# Tuning a helical minibinder against a putative restriction endonuclease domain

The starting design is an 82-residue minibinder that lays its second and third helices against a putative restriction endonuclease domain-containing protein from an Acidobacteriota bacterium.

Target sequence: MAKDGSRAETERQATMHTGPLGSTIHVLHADPQTVVALASIDWNRSFRRVYLDPVRGLITLMAPSRLHEELARTLDHVVDVAASALTGAVKGLLAARLREPTAPPGTGMEPDCAFYVGEKARAYRAALAEGKEAADAFFDANAPDLVVEVEITSADESKIERYADLGVRELWLLQNPDGSGTPRAEFLALRPRTAPRRLASSNVLGGLTPDDVCEAVAGVRLSVTRDERTAAVARIVRRRQRASVRVREADTPYARSG

Starting binder: MDKDDFIEFLEDLIVEASKAKTLEELIEEINKSLDKAQEKFDEMEEDSDDEEEEEIEEIREDFRDFFVDKVIIRLEELKKKK

Here is the predicted structure of the unmutated complex.
């Protein structure tokens, strides 16, 4: 253990580092009252992803790289197409700031992507039709079904705990350990105050695997038209749906008995 | 505007905001400074070529770093004043 005694009591409360996709990330630590006060600053004027958590004494400010935004947009499209086909309804929430209804104004966290699917997507559409106030109330009361983070660092474990506490059921983490832009994916089932559990396939998007998602991402990234991007995802979805049909047919002894 | 004038403009915005005497004033001045900085970055980017765009992005990263440091320093000073 090598501590620099020349830095006693003046340890920097703010650090800057580069994420695995090249994003610039500032991490600030401060007491809860300071975090609440700083939440009144319009950080989004300079940073496109912010996380302000007075309970944990943490502010994270990210300026996403071009690669980060490309992957986030790609995953937004992958989920939009896949969720439409697999659940019948999807509403993308982009980087809308998630927080408890009782949290101080301006606090919370902005995911790379967030979604309502199925029943929640249809309910959110109904709230939107009623107007902004109803939609905001719905959003404040209902966590996304799925959140996606495309750039994870070792400092991000507090985000995972926070999403679980907010009621997000499933989190997709893209990992890019060599900085190449070819991600690996990990799916986590989340419950409040419970350690996350790794999933072999998505509960929210019926049977999609991390490998399916990475393959869809690769296909979308090579696509230059809307039709191509949609087809790349649709191919993966159809393959998964066919695998489900074959399992049911294999379990049914109908072919020999008549 | 040349590169040095641009950098000085950005630094002056943060210095002026950091002169705030209350937390409320600090927040207000910071928000005004962020608006002005974004407007200036937009102006610089409109006429830039690829090489100039890279230089502007480097300045933007330095501005973000300087801005965060100055905000923290000033906030700590204001907390000491009670």
């Amino acid at each position: 253990m090598a501590k620099d005694g020349s830095r006693a009591e003046t340890e920097r409360q703010a650090t800057m580092h580069t994420g695995p996709l090249g994003s610039t990330i500032h991490v600030l630590h401060a007491d809860p009252q300071t975090v609440v006060a700083l939440a009144s600053i319009d950080w989004n004027r300079s940073f496109r992803r912010v996380y302000l958590d007075p309970v944990r004494g943490l502010i994270t400010l990210m300026a996403p790289s071009r690669l980060h935004e490309e992957l986030a947009r790609t995953l937004d499209h992958v989920v939009d197409v896949a969720a439409s086909a697999l659940t019948g309804a999807v509403k993308g929430l982009l980087a809308a700031r998630l927080r408890e209804p009782t949290a101080p104004p301006g606090t919370g966290m902005e995911p790379d992507c967030a979604f309502y699917v199925g029943e929640k997507a249809r309910a959110y559409r109904a709230a939107l039709a009623e107007g902004k106030e109803a939609a905001d109330a719905f959003f404040d009361a209902n966590a996304p079904d799925l959140v996606v983070e495309v750039e994870i660092t070792s400092a991000d474990e507090s985000k995972i705990e926070r999403y679980a506490d907010l009621g997000v059921r499933e989190l997709w983490l893209l990992q890019n350990p060599d900085g190449s832009g070819t991600p690996r994916a990990e799916f986590l089932a989340l419950r409040p105050r419970t350690a996350p559990r790794r999933l072999a396939s998505s509960n929210v998007l019926g049977g999609l695997t991390p490998d399916d998602v990475c393959e869809a991402v690769a296909g979308v990234r090579l696509s230059v038209t809307r039709d191509e991007r949609t087809a790349a995802v649709a191919r993966i979805v159809r393959r998964r749906q066919r695998a489900s049909v074959r399992v049911r047919e294999a379990d049914t002894p109908y072919a020999r008995s008549g | 505007m040349d590169k040095d004038d641009f950098i000085e403009f950005l630094e002056d915005l943060i210095v002026e905001a950091s002169k705030a005497k209350t937390l409320e004033e600090l927040i207000e001045e910071i928000n005004k400074s962020l608006d002005k900085a974004q407007e200036k970055f937009d102006e610089m980017e409109e006429d830039s070529d690829d090489e100039e765009e890279e230089e502007i992005e480097e300045i933007r990263e330095d501005f973000r770093d300087f801005f965060v440091d100055k905000v923290i320093i000033r906030l700590e000073e204001l907390k000491k004043k009670k």

The binder's helix 2 runs along the target's Ala37 and the loop carrying Ile41 and Asp42, then reaches the target's Arg45. Helix 3 lies across a patch formed by the target's strand residues His26 and Leu28 and its loop residue Phe47.

Every structure and outcome here comes from computer prediction, with no assay behind it. Each variant is made from the best design so far and compared with it.

## Helix 3 against the target's strands

Is the V68F variant predicted to bind more weakly than the starting design, or more strongly? Probably neither: the two come out roughly equal. The binder's Val68, on helix 3, packs against the target's His26 and Phe47. Phenylalanine keeps His26, gives up Phe47 and reaches Ala14, Leu28 and Leu61. The patch seems to have room for a larger nonpolar group, but the wider reach brings no clear gain, and valine stays.

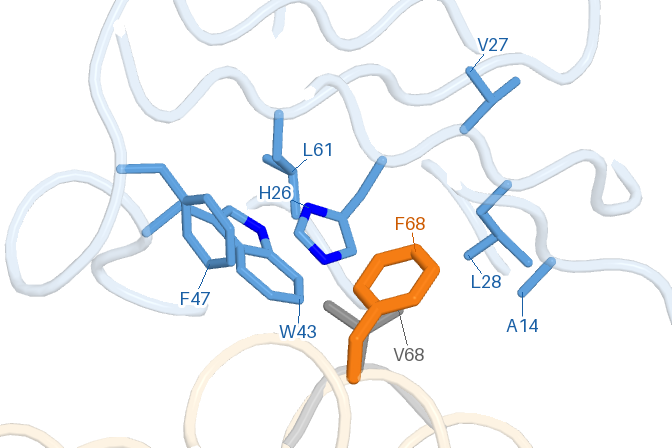
V68F beside the target's His26, Leu28, Phe47 and Leu61, with the old side chain in gray, the new one in orange and target residues in blue. The close-ups each come from a single predicted structure, whose polar contacts are dashed; a bond that most other predictions lack is treated as absent in the text.

What is the expected outcome of V68S? Probably diminished binding, going by the prediction. With serine in place of valine, the binder no longer settles into a reliable pose, so there are no new contacts to read. Serine is small and polar, and it plausibly makes a poor cover for the rings of the target's His26 and Phe47.

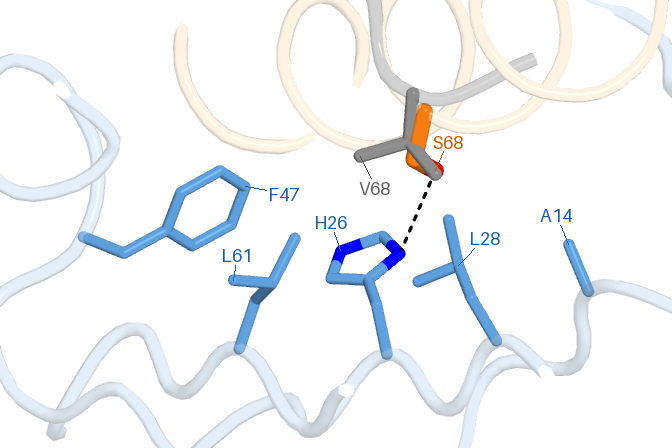
V68S with the target's His26, Leu28 and Phe47.

## Helix 2 along the target's loop

Does D35N compromise predicted binding? No, it roughly matches the starting design. The binder's Asp35, on helix 2, packs against the target's Arg45 and forms a salt bridge with it. Asparagine has nearly the same shape without the charge, and it keeps the packing while making a hydrogen bond instead. Elsewhere, the binder's Leu34 slips off Arg45 and its Asp69 loses a salt bridge to the target's Arg12. A neutral partner appears to be enough for Arg45, but with nothing gained, aspartate stays.

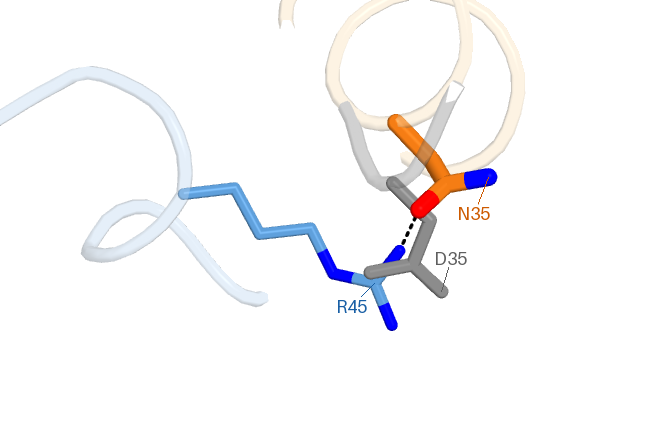
D35N next to the target's Arg45.

Is N31F deleterious to modelled binding? Yes, it is. The binder's Asn31, on helix 2, hydrogen-bonds to the backbone of the target's Ser40 and Asp42 while resting against Ile41. The phenylalanine variant has no dependable placement on the target. An asparagine amide can both donate and accept hydrogen bonds, which suits an exposed loop backbone. A phenyl ring cannot stand in for it, and that is a likely reason for the drop.

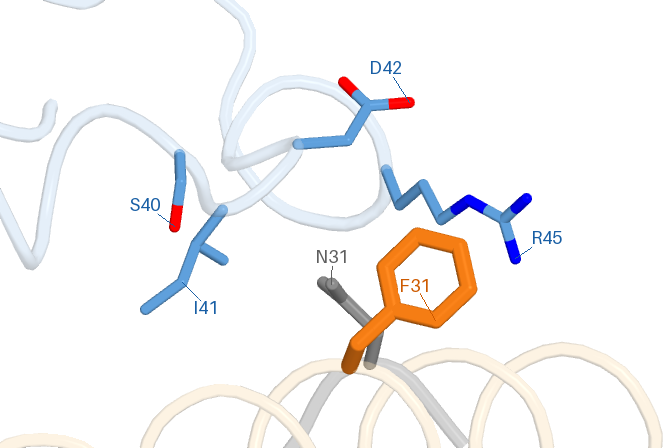
Position 31 in N31F, with the target's Ser40, Ile41, Asp42 and Arg45.

## Helix 3 near the target's Ser46

Would you expect F63I to destabilise the complex? Yes, the modelled complex is likely destabilised. The binder's Phe63, on helix 3, only grazes the target's Ser46, yet with isoleucine the model cannot place the binder with confidence. So slight a contact doesn't explain the result. The ring may help hold the binder's own helices together, though that is a guess.

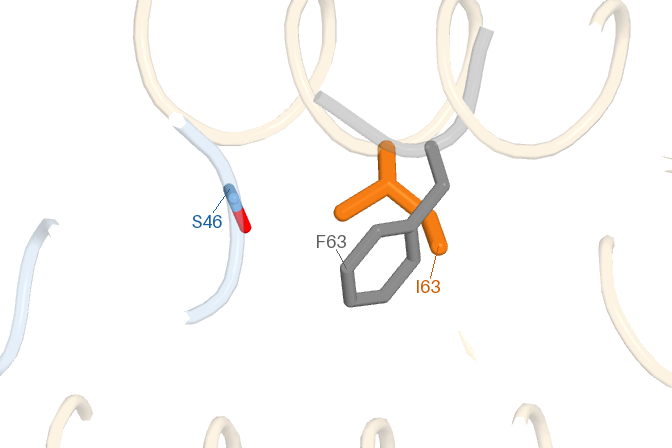
F63I near the target's Ser46.

Would the R64E variant be expected to bind more weakly or more strongly? More weakly, the prediction suggests. The binder's Arg64, also on helix 3, lays its long side chain against the target's Phe47 and Ala63 and hydrogen-bonds to the backbone of Ser46. Glutamate leaves the pose uncertain. It is shorter, oppositely charged and unable to donate a hydrogen bond to a backbone carbonyl, and any of these differences could matter.

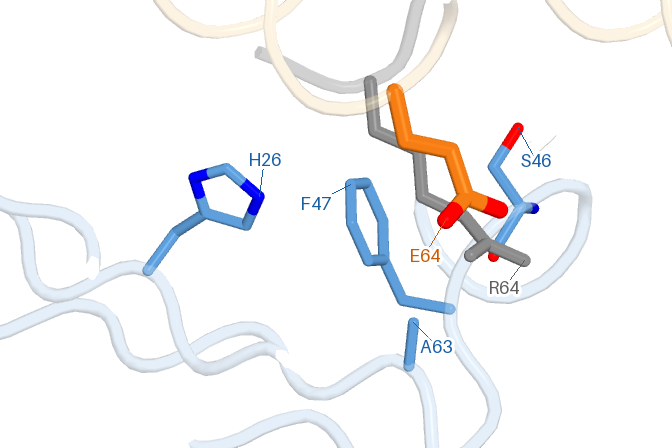
R64E among the target's His26, Ser46, Phe47 and Ala63.

What should we expect from R64K? Binding is predicted to diminish. Lysine keeps the positive charge, but it too yields no trustworthy pose. Charge alone therefore seems insufficient here. Arginine ends in a flat guanidinium group that can lie against neighbours while donating hydrogen bonds, and that combination may be what the site around the target's Ser46 and Phe47 needs. Arg64 stays.

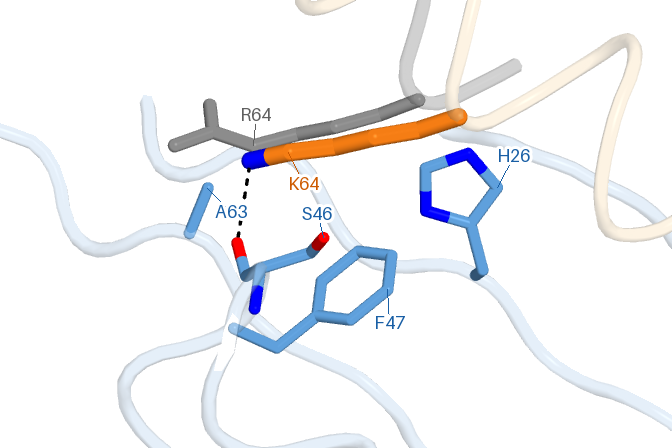
R64K with the target's His26, Ser46, Phe47 and Ala63.

## The middle of helix 2

Does N31L compromise predicted binding relative to the starting design? Yes, it does. Leucine is much closer to asparagine in size than phenylalanine is, and in principle it could still rest on the target's Ile41. Even so, no convincing pose emerges. Both replacements remove the amide that bonds to the backbone of the target's Ser40 and Asp42, which points to lost hydrogen bonding as the shared problem.

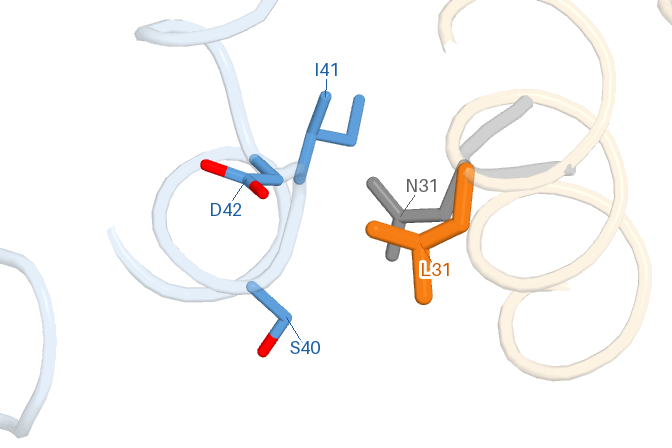
The N31L variant laid onto the earlier design's pose, beside the target's Ser40, Ile41 and Asp42.

Is L34M deleterious? No, it is predicted to be neutral. The binder's Leu34, on helix 2, leans on the target's Arg45, whereas the more flexible methionine lies against Trp43. The salt bridge from the binder's Asp69 to the target's Arg12 also disappears. Trading one packing partner for another seems to make little difference, and leucine is kept.

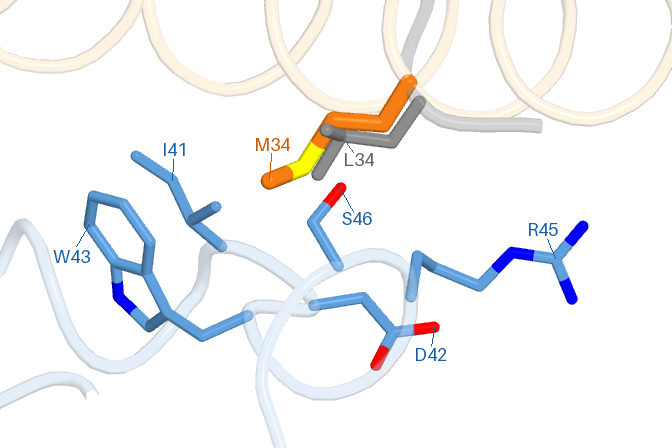
L34M beside the target's Trp43, Arg45 and neighbouring residues.

## Along the face of helix 3

Would you expect V68Y to destabilise the complex? Yes, it likely does. Valine's packing on the target's His26 and Phe47 gives way to an unresolved binding pose. The comparison with phenylalanine is instructive, because that ring is tolerated and tyrosine adds only a hydroxyl. The extra group may be too long for the site, or it may land among nonpolar side chains without a hydrogen-bonding partner.

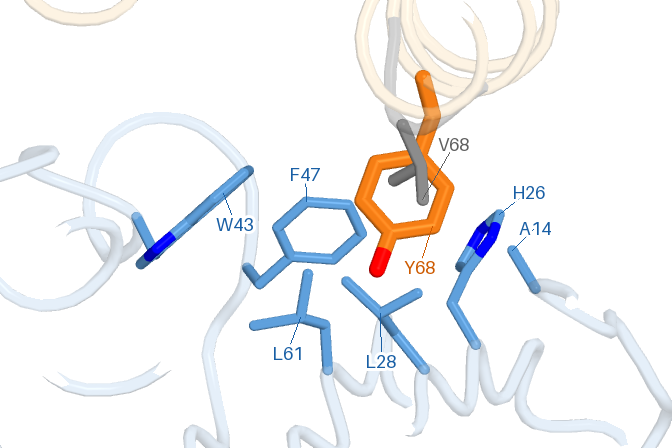
V68Y with the target's His26, Leu28, Trp43, Phe47 and Leu61.

Is the E76D variant predicted to bind more weakly or more strongly? More strongly, by the prediction, and it becomes the best design so far. The binder's Glu76, late in helix 3, only brushes the target's Gln13, and the shorter aspartate does the same. Farther up the helix, the binder's Phe67 now packs against the target's Phe47. A small shift in seating could be responsible, but the contacts at position 76 don't account for the gain. Asp76 is carried forward.

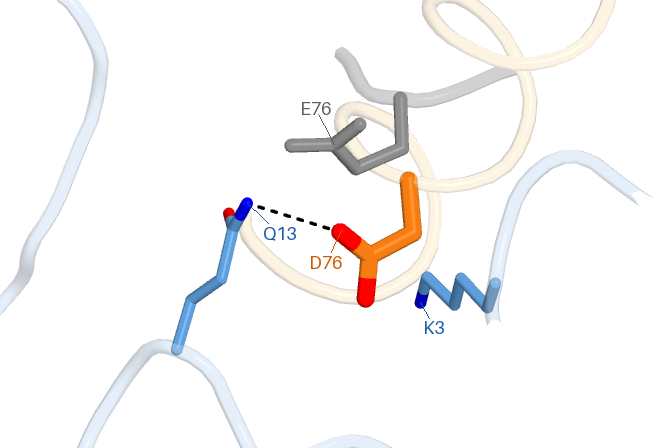
E76D near the target's Lys3 and Gln13.

What is the expected outcome of V68A? A large drop in predicted binding. In the best design so far, the binder's Val68 touches the target's His26, Leu28 and Phe47. With alanine, the model finds no secure arrangement. Alanine is nonpolar and comfortable in helices, so the likely trouble is that a lone methyl group cannot fill the space. Taken together, the variants at 68 suggest a need for a fully nonpolar side chain at least as large as valine.

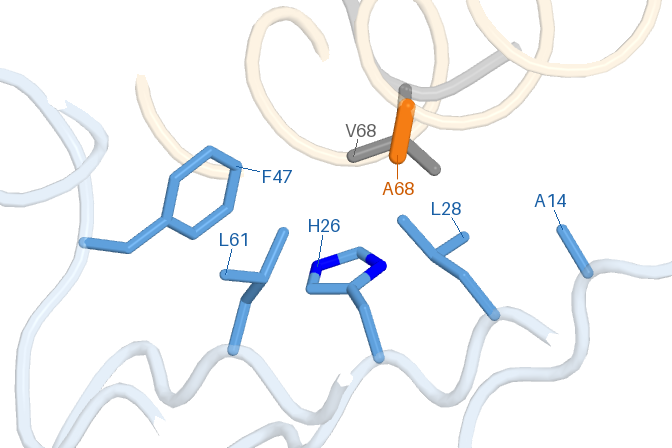
V68A facing the target's His26, Leu28 and Phe47.

Does F67L compromise computed binding relative to the best design so far? No, it is predicted to be a large improvement. The binder's Phe67, on helix 3, packs against the target's Trp43 and Phe47. Leucine retains only Trp43, and the binder's Ile72 also loses touch with the target's Ala14. These losses offer no direct explanation for the gain. Perhaps a smaller, more adaptable side chain lets the helix sit more comfortably beside the target's aromatic rings. Leu67 joins Asp76 in the best design so far.

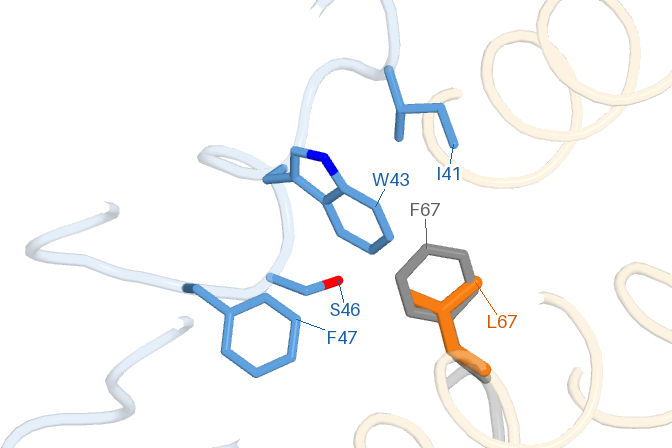
F67L beside the target's Ile41, Trp43, Ser46 and Phe47.

## Helix 2 near the target's Ala37

Is I27V deleterious to predicted binding? No, it looks neutral. The binder's Ile27, on helix 2, packs against the target's Ala37, Ser40 and Ile41. Valine, one carbon smaller, lets go of Ala37 and keeps the others. The remaining packing appears sufficient, although trimming the side chain offers no advantage, so isoleucine stays.

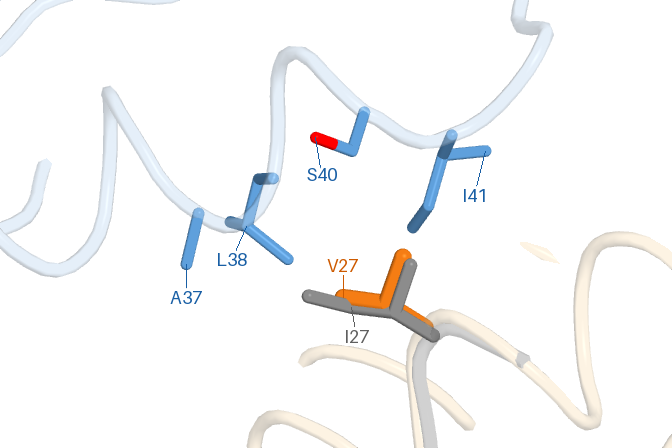
I27V with the target's Ala37, Leu38, Ser40 and Ile41.

## Helix 3 beside the target's Leu28

Would you expect I72Q to destabilise the complex? No, the modelled complex is likely stabilised. The binder's Ile72, on helix 3, rests on the target's Leu28. Glutamine preserves that packing and adds a hydrogen bond to the backbone of His29. It plausibly suits this spot because its nonpolar stem can cover the leucine while its amide reaches the strand's backbone.

Other contacts shift as well. The binder's Leu23 and Ile27 pick up the target's Thr34 and Leu38, respectively, and its Glu61 gains a hydrogen bond to the target's Thr24. A like-charge approach between the binder's Asp35 and the target's Asp42 goes away. Meanwhile, the binder's Asp65 loses a hydrogen bond to the target's His26, and its Leu67 leaves the target's Trp43. The benefit may thus be spread across the interface. Gln72 is carried forward with Leu67 and Asp76.

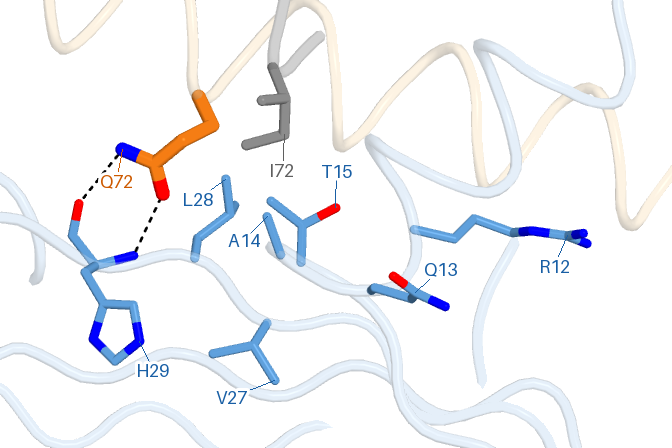
I72Q with the target's Val27, Leu28, His29 and the stretch from Arg12 to Thr15.

## The flanks of the interface

Would the L34F variant be expected to bind more weakly than the best design so far, or more strongly? Probably neither; they come out roughly equal. Where the binder's Leu34 touches just the target's Arg45, phenylalanine spreads across Ile41, Asp42, Trp43, Arg45 and Ser46. Much of that surface is polar, which may limit what a ring gains by covering it. As with methionine, the position accepts a different hydrophobic shape without rewarding it, and leucine remains.

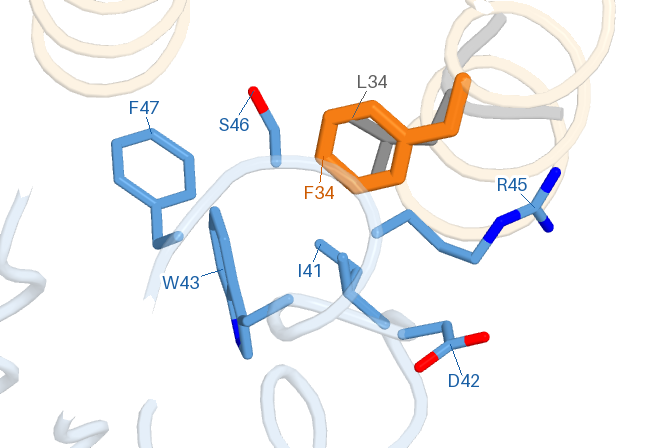
L34F against the target's Ile41, Asp42, Trp43, Arg45 and Ser46.

What is the expected outcome of K79R? Predicted binding is about the same. The binder's Lys79 sits near the end of helix 3 and makes no lasting contact with the target, and neither does arginine. Exchanging one positive side chain for another away from the interface would be expected to do little. Lysine is kept.

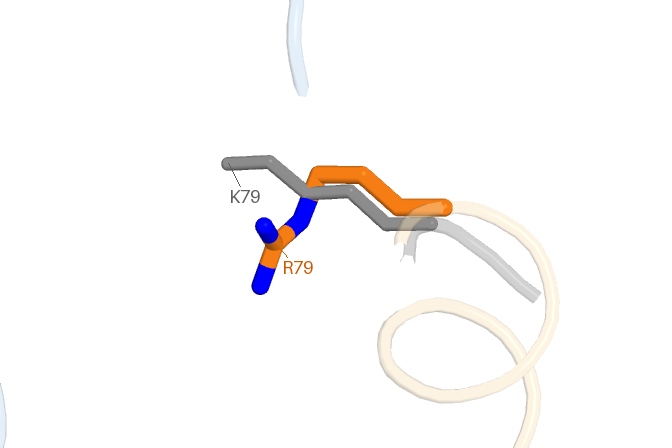
K79R, with no target residue close enough to be drawn.

## What this target wants from a binder

The best design overall carries F67L+I72Q+E76D. Its modelled interface is confident, and it is predicted to bind far better than the starting design.

Final binder: MDKDDFIEFLEDLIVEASKAKTLEELIEEINKSLDKAQEKFDEMEEDSDDEEEEEIEEIREDFRDFLVDKVQIRLDELKKKK

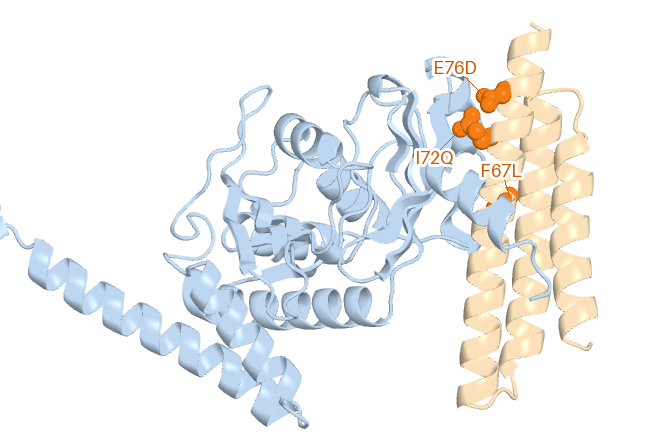
The whole final complex, with the target in pale blue, the binder in pale orange and the side chains that differ from the start as orange spheres.

The predictions favor a nonpolar centre on helix 3, facing the target's His26, Leu28 and Phe47. Valine at binder position 68 serves well and phenylalanine is tolerated, while alanine, serine and tyrosine are best avoided. Next door at 67, leucine is strongly preferred to phenylalanine and ends up against the target's Phe47.

Around that centre, they favor side chains that pack while hydrogen-bonding to the target's backbone. The binder's Asn31 does this at Ser40 and Asp42, its Arg64 at Ser46, and its Gln72 at His29. Avoid hydrophobic replacements at 31, and both glutamate and lysine at 64. Phenylalanine over isoleucine at 63 and aspartate over glutamate at 76 are also favored, for reasons the contacts leave open.

There is more freedom elsewhere in the binder. Position 27 takes isoleucine or valine against the target's Ile41, position 34 takes leucine, methionine or phenylalanine, and position 35 can meet the target's Arg45 with aspartate or asparagine. Extra bulk at 34 and 68 widens the contact without improving predicted binding, so the predictions favor a well-fitted centre and backbone hydrogen bonds over simply covering more of the target.